# Mutating a nanobody against a Brevundimonas thermonuclease family protein

The starting design is a 124-residue nanobody with no reliable predicted position on its target, a thermonuclease family protein from Brevundimonas (possibly a single domain of it). All structures and outcomes here are computed, and none is confirmed by experiment.

Target: MISLTLAILMAVLQGDTSHPQPPVAEISGRAMTISADTLELRGERIRLAGIAGPELTQTCELQGAPTRCGEQAAQQLRDAVEGEFVLCDQLKVNAAGVKVGRCWLIIPAIPSAPDLDLSRLMVRSGWAWTTPESEYASDEEYARRSRLGLWSDLKLVEGLVR

Starting nanobody: QVQLVESGGGLVQAGDSLRVSCAGSGFTFSDFTMGWFRQAPGKEREFVASISTDGSTNYADSVRGRFTISRDNAESMMYLQMNSLKPEDTAVYYCAAALRSGKAFRNELLYNYWGQGTQVTVSS

Predicted starting complex, target first:
Amino acid sequence: MISLTLAILMAVLQGDTSHPQPPVAEISGRAMTISADTLELRGERIRLAGIAGPELTQTCELQGAPTRCGEQAAQQLRDAVEGEFVLCDQLKVNAAGVKVGRCWLIIPAIPSAPDLDLSRLMVRSGWAWTTPESEYASDEEYARRSRLGLWSDLKLVEGLVR
Amino acid sequence: QVQLVESGGGLVQAGDSLRVSCAGSGFTFSDFTMGWFRQAPGKEREFVASISTDGSTNYADSVRGRFTISRDNAESMMYLQMNSLKPEDTAVYYCAAALRSGKAFRNELLYNYWGQGTQVTVSS
Repeated sequence: MISLTLAILMAVLQGDTSHPQPPVAEISGRAMTISADTLELRGERIRLAGIAGPELTQTCELQGAPTRCGEQAAQQLRDAVEGEFVLCDQLKVNAAGVKVGRCWLIIPAIPSAPDLDLSRLMVRSGWAWTTPESEYASDEEYARRSRLGLWSDLKLVEGLVR
Repeated sequence: QVQLVESGGGLVQAGDSLRVSCAGSGFTFSDFTMGWFRQAPGKEREFVASISTDGSTNYADSVRGRFTISRDNAESMMYLQMNSLKPEDTAVYYCAAALRSGKAFRNELLYNYWGQGTQVTVSS
């Protein structure tokens, strides 16, 4: 009796019917890059949390010459995620109806390998910037001091606020 | 236990050539993208060159045309041939290896293993 009752309670707790906190929404799989700050994962568009990048079509000037910096920024993310697995968690929908998540590059076959924060990767490479109160401020400082990506001699042509 | 050991650093004159080497052990060398990074005194570590598992290469703009990365998978060695050296090339040069293969990565966050570095000093 006591053993059966305890086993039922343990199964209920592990089965999520009595979970004390709401589960964290997550999604994983192979991703497609939409832009410097947006992925598509299992048919869902997910904005990378804490950052903003140029729109895919954004152009810049380098020493007066035009360049396609939106595509350059998107290519940085594409190179990182192509052929790899991505996990996004803490999924939320913001006021504009956009799904936002913390996304990680993972290697499922090697669980001990460190996961890579994709927002950090984009900011530290200089191809995205932080939103207010973002945890990535030191990564942006690094990119600015190192004159990487958007912090080089590039100038946004009529920059658009996302 | 993965180990990367750089060698071949030293003092040279501006305009000289120097080759630095990286010996890898404790892993299947041919399965890894390999890279060279450098750090000058008082500066951030920066990308120099990388070579993917299929031999594709990438170079920082400041070294393109002067430096050549290569690898010898049979000997588990990677090399950086540095020609036309400038005082601005003075730095500690680091070998790095990425668990993720297929691309000649520029981003240091994709590199999982690092050597201790070898000093290259270019005097004028």

Numbering is sequential along each chain rather than by an antibody scheme. Each candidate mutates the incumbent, the best nanobody so far, and is compared with it.

## Alanine at 109

Problem: Is alanine in place of Leu109, in CDR3, predicted to enhance affinity, reduce it or be neutral?

Solution: To reduce it. Neither version docks convincingly, so contacts cannot say why.

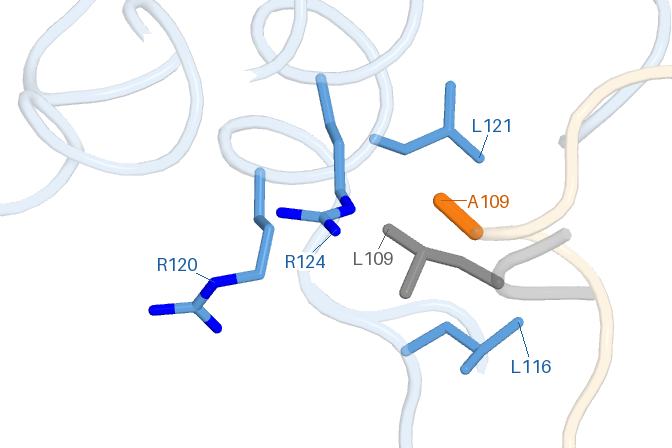
Alanine in place of Leu109 near target Leu116, Arg120, Leu121 and Arg124, with the old side chain gray, the new one orange and target residues blue. Here and below, any dashes link polar atoms that lie close in one sampled model; the text follows the consensus of the predictions, so the two can differ.

## Serine at 33, alanine at 102

Problem: What do serine in place of Thr33 (CDR1) and alanine in place of Gly102 (CDR3) do to predicted affinity?

Solution: They lower it. The pose remains uncertain, and neither mutation can be singled out.

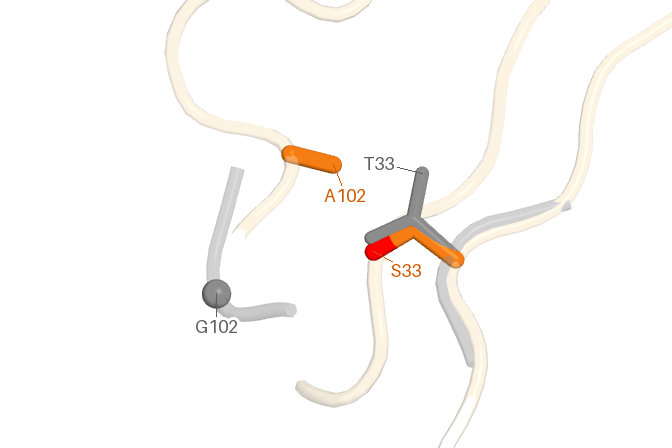
Serine in place of Thr33 and alanine in place of Gly102, with the old binder overlaid on the new pose and no target residue close enough to draw.

## Isoleucine at 109

Problem: Is isoleucine in place of Leu109 expected to strengthen binding?

Solution: No, to weaken it. The branch moves closer to the backbone, but there is no dependable interface to interpret.

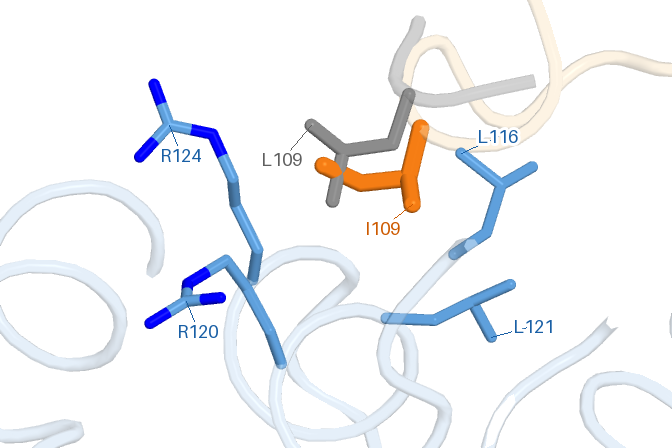
Isoleucine in place of Leu109 near target Leu116, Arg120, Leu121 and Arg124.

## Asparagine at 100

Problem: Does asparagine in place of Arg100, in CDR3, improve predicted binding?

Solution: No, it worsens it. A positive charge goes, though the unsettled pose leaves its role unclear.

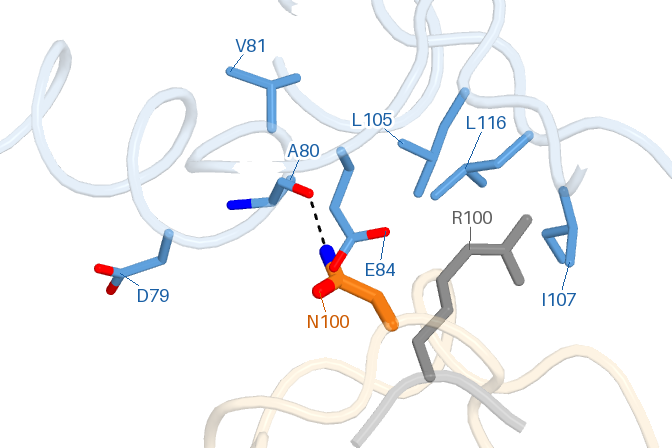
Asparagine in place of Arg100 near target Asp79, Glu84, Leu105 and Ile107.

## Asparagine at 101, aspartate at 108

Problem: With asparagine in place of Ser101 and aspartate in place of Glu108, both in CDR3, is the modelled binder better, worse or equivalent?

Solution: Far better, and it becomes the incumbent. A defined pose emerges: Asn101 hydrogen-bonds to the backbone of target Asp79, and Asp108 forms a salt bridge with target Arg124, both on helices. Aspartate's shorter side chain may hold the charge more precisely, but either mutation could be responsible.

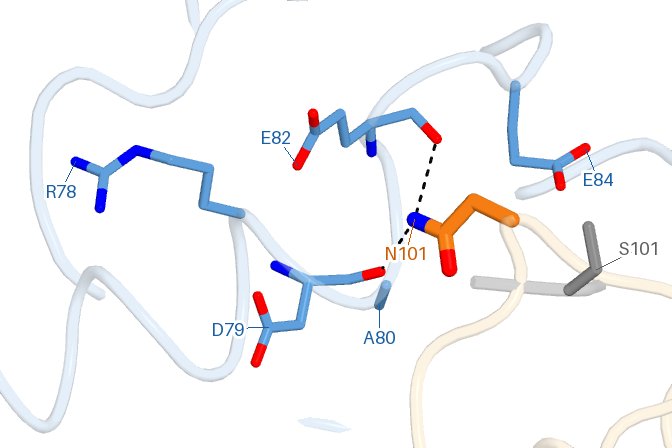
Asparagine in place of Ser101 near target Asp79, Glu82 and Glu84, with the old binder overlaid on the new pose.

## Aspartate at 100, alanine at 109

Problem: Do aspartate in place of Arg100 and alanine in place of Leu109 give a stronger or weaker predicted binder?

Solution: A much weaker one. The defined pose disappears. In the incumbent, Arg100 grazes target Glu84 and Leu105, while Leu109 rests against target Leu116, Arg120, Leu121 and Arg124. Charge repulsion and lost packing could both contribute.

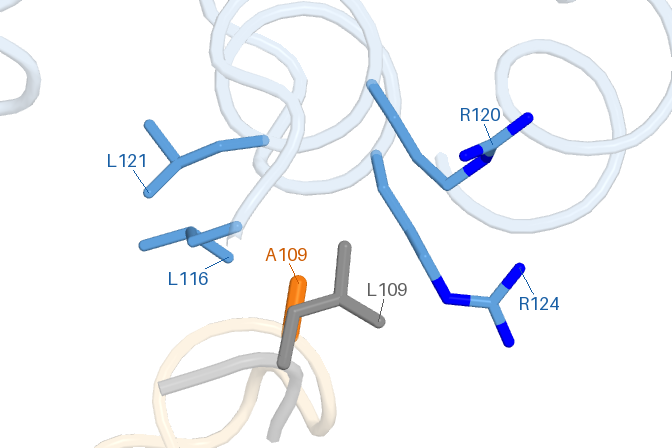
Alanine in place of Leu109 near target Leu116, Arg120, Leu121 and Arg124.

## Tyrosine at 110

Problem: Classify tyrosine in place of Leu110, in CDR3, by its predicted effect on affinity.

Solution: Strongly enhancing, so it is carried forward. Leucine touches target Ala80, Leu116 and Leu121; tyrosine trades Ala80 for Leu105, on a strand. The ring probably suits this leucine cluster. Nanobody Arg100 and Lys103 also gain hydrogen bonds to the target backbone, and framework Glu44 meets target Arg145, although Leu109 leaves target Leu116.

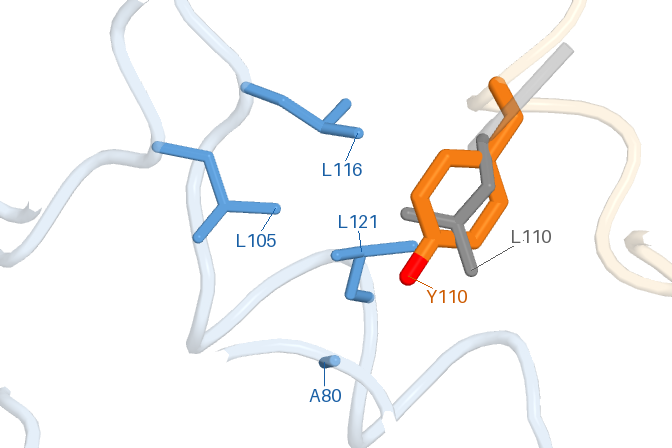
Tyrosine in place of Leu110 with target Ala80, Leu105, Leu116 and Leu121.

## Serine at 101

Problem: What does serine in place of Asn101 do to predicted affinity?

Solution: It raises it, and this reversion becomes the incumbent. Neither residue now holds a lasting contact with the target, so the gain is unexplained. It does hint that Asp108 was the useful half of the earlier pair.

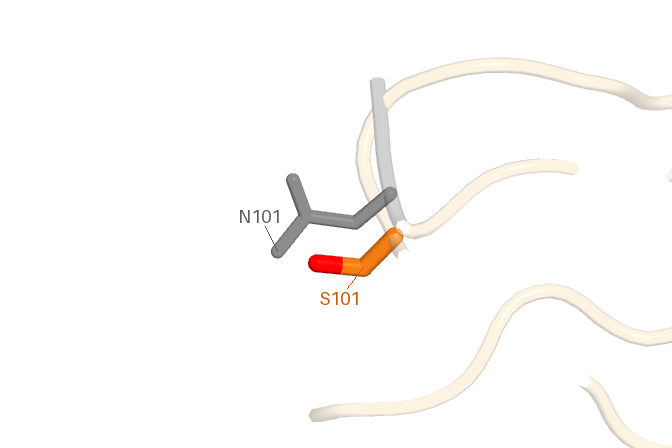
Serine in place of Asn101, with no target residue close enough to draw.

## Serine at 103

Problem: Is serine in place of Lys103, in CDR3, likely to strengthen modelled binding?

Solution: No, it weakens it. Lysine hydrogen-bonds to the backbone of target Asp79 and Glu82. Serine lies against Asp79 and bonds to it backbone to backbone, but is presumably too short to reach Glu82 as well.

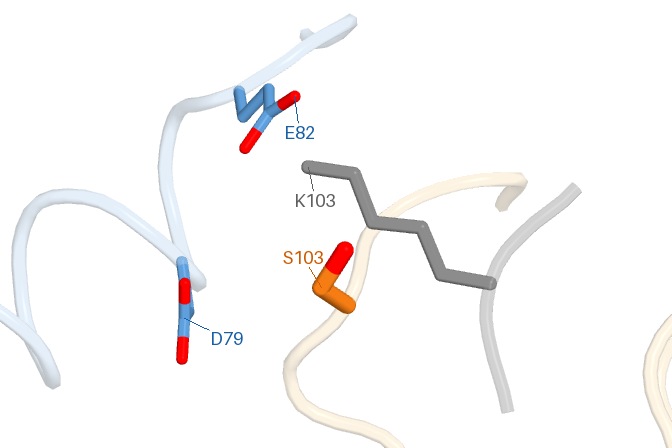
Serine in place of Lys103 with target Asp79 and Glu82, the old binder overlaid on the new pose.

## Isoleucine at 100

Problem: Does isoleucine in place of Arg100 improve predicted binding?

Solution: No, it makes it far worse. Arginine forms a salt bridge with target Glu84, hydrogen-bonds to the backbone of target Leu105, and lies along target Leu105, Ile107 and Leu116. Isoleucine keeps only the packing against Leu105 and Ile107, suggesting that hydrophobic contact is not enough.

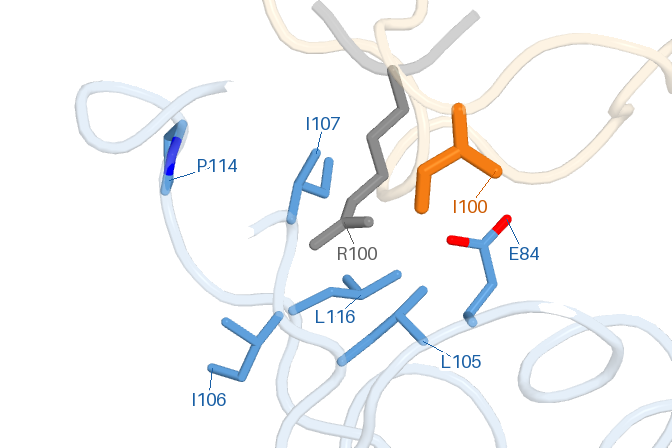
Isoleucine in place of Arg100 near target Glu84, Leu105, Ile107 and Leu116.

## Isoleucine at 109, phenylalanine at 110

Problem: Evaluate isoleucine in place of Leu109 with phenylalanine in place of Tyr110: predicted better, worse or equivalent?

Solution: Worse. Ile109 swaps target Arg124 for Leu116, and Phe110 keeps target Leu116 and Leu121 while adding Leu105. Nanobody Asn107 stops packing against target Leu121. The altered branching or the missing hydroxyl could be responsible.

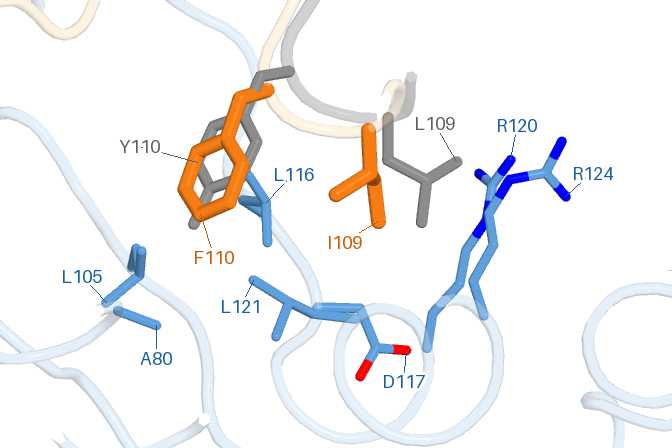
Isoleucine in place of Leu109 and phenylalanine in place of Tyr110 near target Leu105, Leu116, Leu121 and Arg124.

## Arginine at 99, proline at 108

Problem: With arginine in place of Leu99 and proline in place of Asp108, both in CDR3, is the predicted binder stronger or weaker?

Solution: Much weaker, with no reliable pose left. Leu99 only brushes target Pro114, whereas Asp108 pairs with target Arg124. Proline cannot make that salt bridge and may distort the loop, though the new arginine could also interfere.

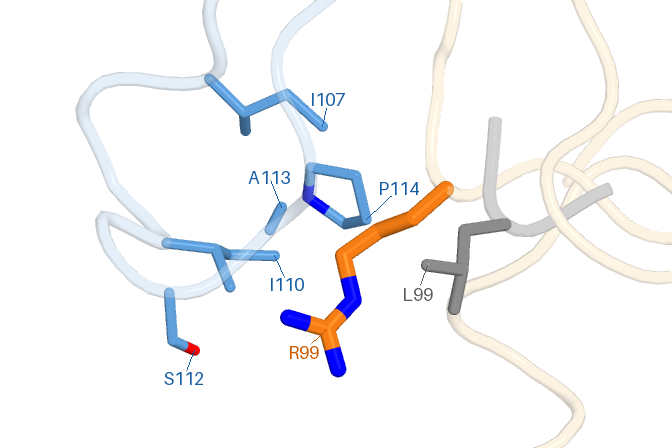
Arginine in place of Leu99 near target Ile107, Ile110, Ala113 and Pro114.

## Valine at 107, tyrosine at 112

Problem: Classify the predicted effect of valine in place of Asn107 with tyrosine in place of Asn112, both in CDR3.

Solution: Strongly affinity-reducing. Val107 touches target Leu121 and Ser125 but lacks asparagine's hydrogen bond to the Leu121 backbone. Tyr112 settles against target Pro114, which asparagine merely skims. Nanobody Arg100 and Lys103 lose their bonds to target Leu105 and Asp79, respectively. The added packing apparently fails to compensate, though the two mutations cannot be separated.

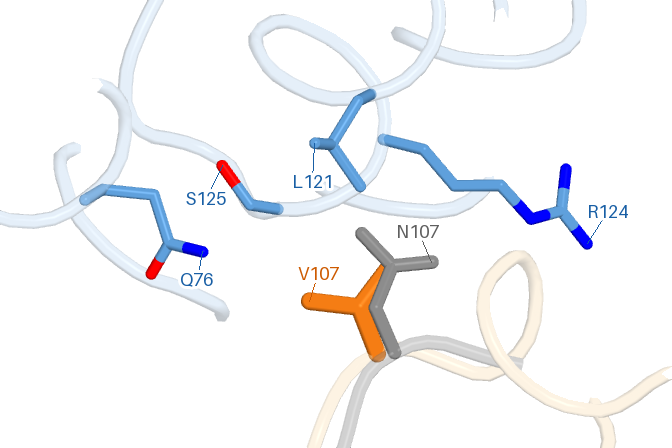
Valine in place of Asn107 near target Gln76, Leu121, Arg124 and Ser125.

## Tyrosine at 108

Problem: What does tyrosine in place of Asp108 do to predicted affinity?

Solution: It lowers it sharply. Tyrosine hydrogen-bonds to target Arg124 and touches target Tyr142, but the salt bridge is gone, and neighboring Leu109 and Tyr110 each lose a target leucine. A compact acid seems to fit better than a bulky ring.

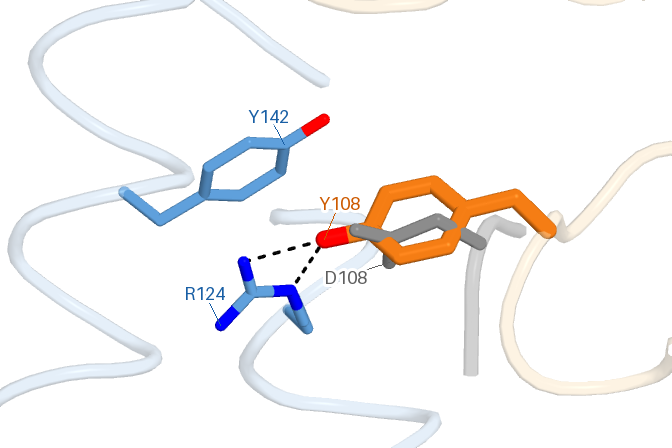
Tyrosine in place of Asp108 with target Arg124 and Tyr142.

## Lysine at 100

Problem: Is lysine in place of Arg100 expected to strengthen binding?

Solution: No, to weaken it greatly. Lysine keeps the salt bridge to target Glu84 but bonds to the backbone of target Ala80 and Glu82 instead of Leu105, and leaves target Ile107 and Leu116. Charge alone appears insufficient; arginine's reach and broad, flat tip probably matter too.

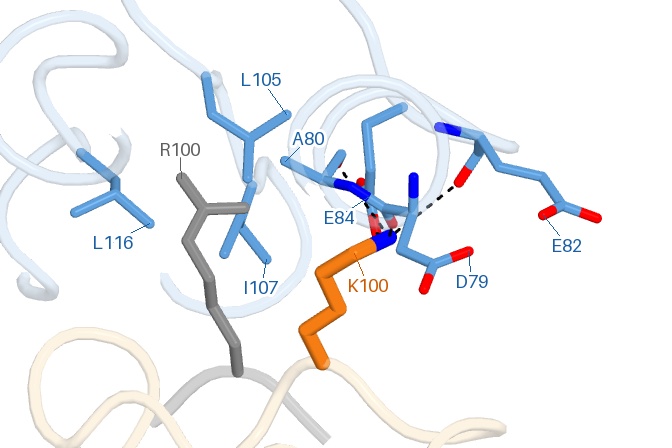
Lysine in place of Arg100 near target Ala80, Glu82, Glu84 and Leu105.

## Leucine at 103 and 110

Problem: Do leucine in place of Lys103 and leucine in place of Tyr110 improve predicted binding?

Solution: No, they make it far worse. Leu103 touches target Asp79 without lysine's hydrogen bonds, and Leu110 keeps target Leu121 but loses Leu116. Both losses plausibly count, since replacing Lys103 and having leucine at 110 each fared worse separately.

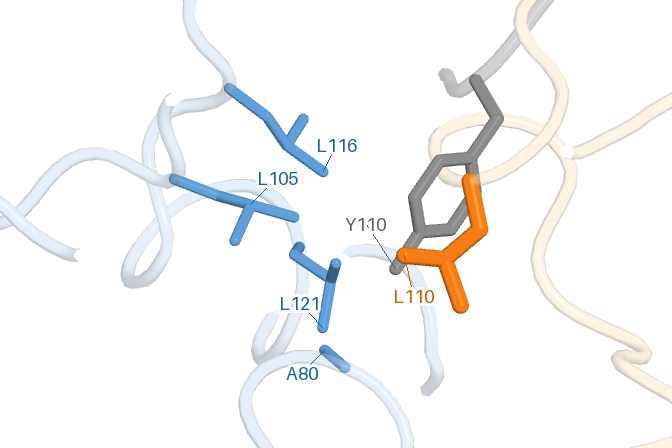
Leucine in place of Tyr110 near target Ala80, Leu105, Leu116 and Leu121.

## The final design

The best design is the incumbent with Ser101 restored. It differs from the start only by aspartate in place of Glu108 and tyrosine in place of Leu110, yet has a well-defined modelled interface and far better predicted binding.

Final nanobody: QVQLVESGGGLVQAGDSLRVSCAGSGFTFSDFTMGWFRQAPGKEREFVASISTDGSTNYADSVRGRFTISRDNAESMMYLQMNSLKPEDTAVYYCAAALRSGKAFRNDLYYNYWGQGTQVTVSS

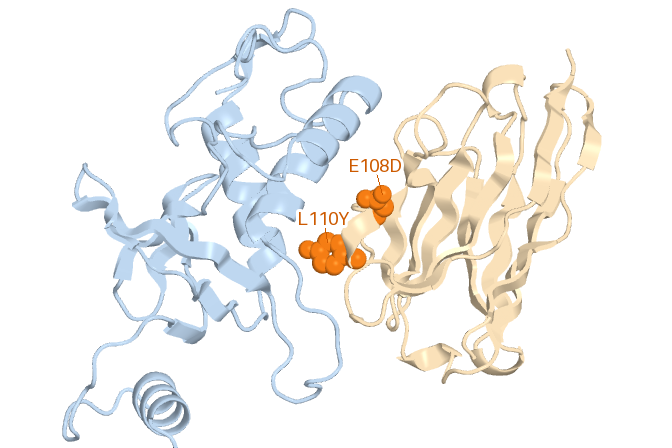
The final complex, with the target pale blue, the nanobody pale orange and side chains that differ from the start as orange spheres.

## What this target wants

The predictions favor a CDR3 that covers the target's leucine cluster and anchors itself with polar contacts around it. Nanobody Leu109 lies against target Arg120, Leu121 and Arg124, while the ring of Tyr110 covers target Leu116 and Leu121.

Around them, the models prefer arginine at 100 for target Glu84 and Leu105, and a short acid at 108 for target Arg124. Lys103 and Asn107 supply hydrogen bonds to the target backbone, at Asp79 and Glu82 for the lysine and Leu121 for the asparagine. Serine is preferred to asparagine at 101. Framework Glu44 pairs with target Arg145, and framework Arg45 bonds through its backbone to target Tyr142, though neither is tested by mutation.

The predictions argue against trading polar anchors for hydrophobic bulk, shrinking residues 109 or 110, and treating lysine as a stand-in for Arg100.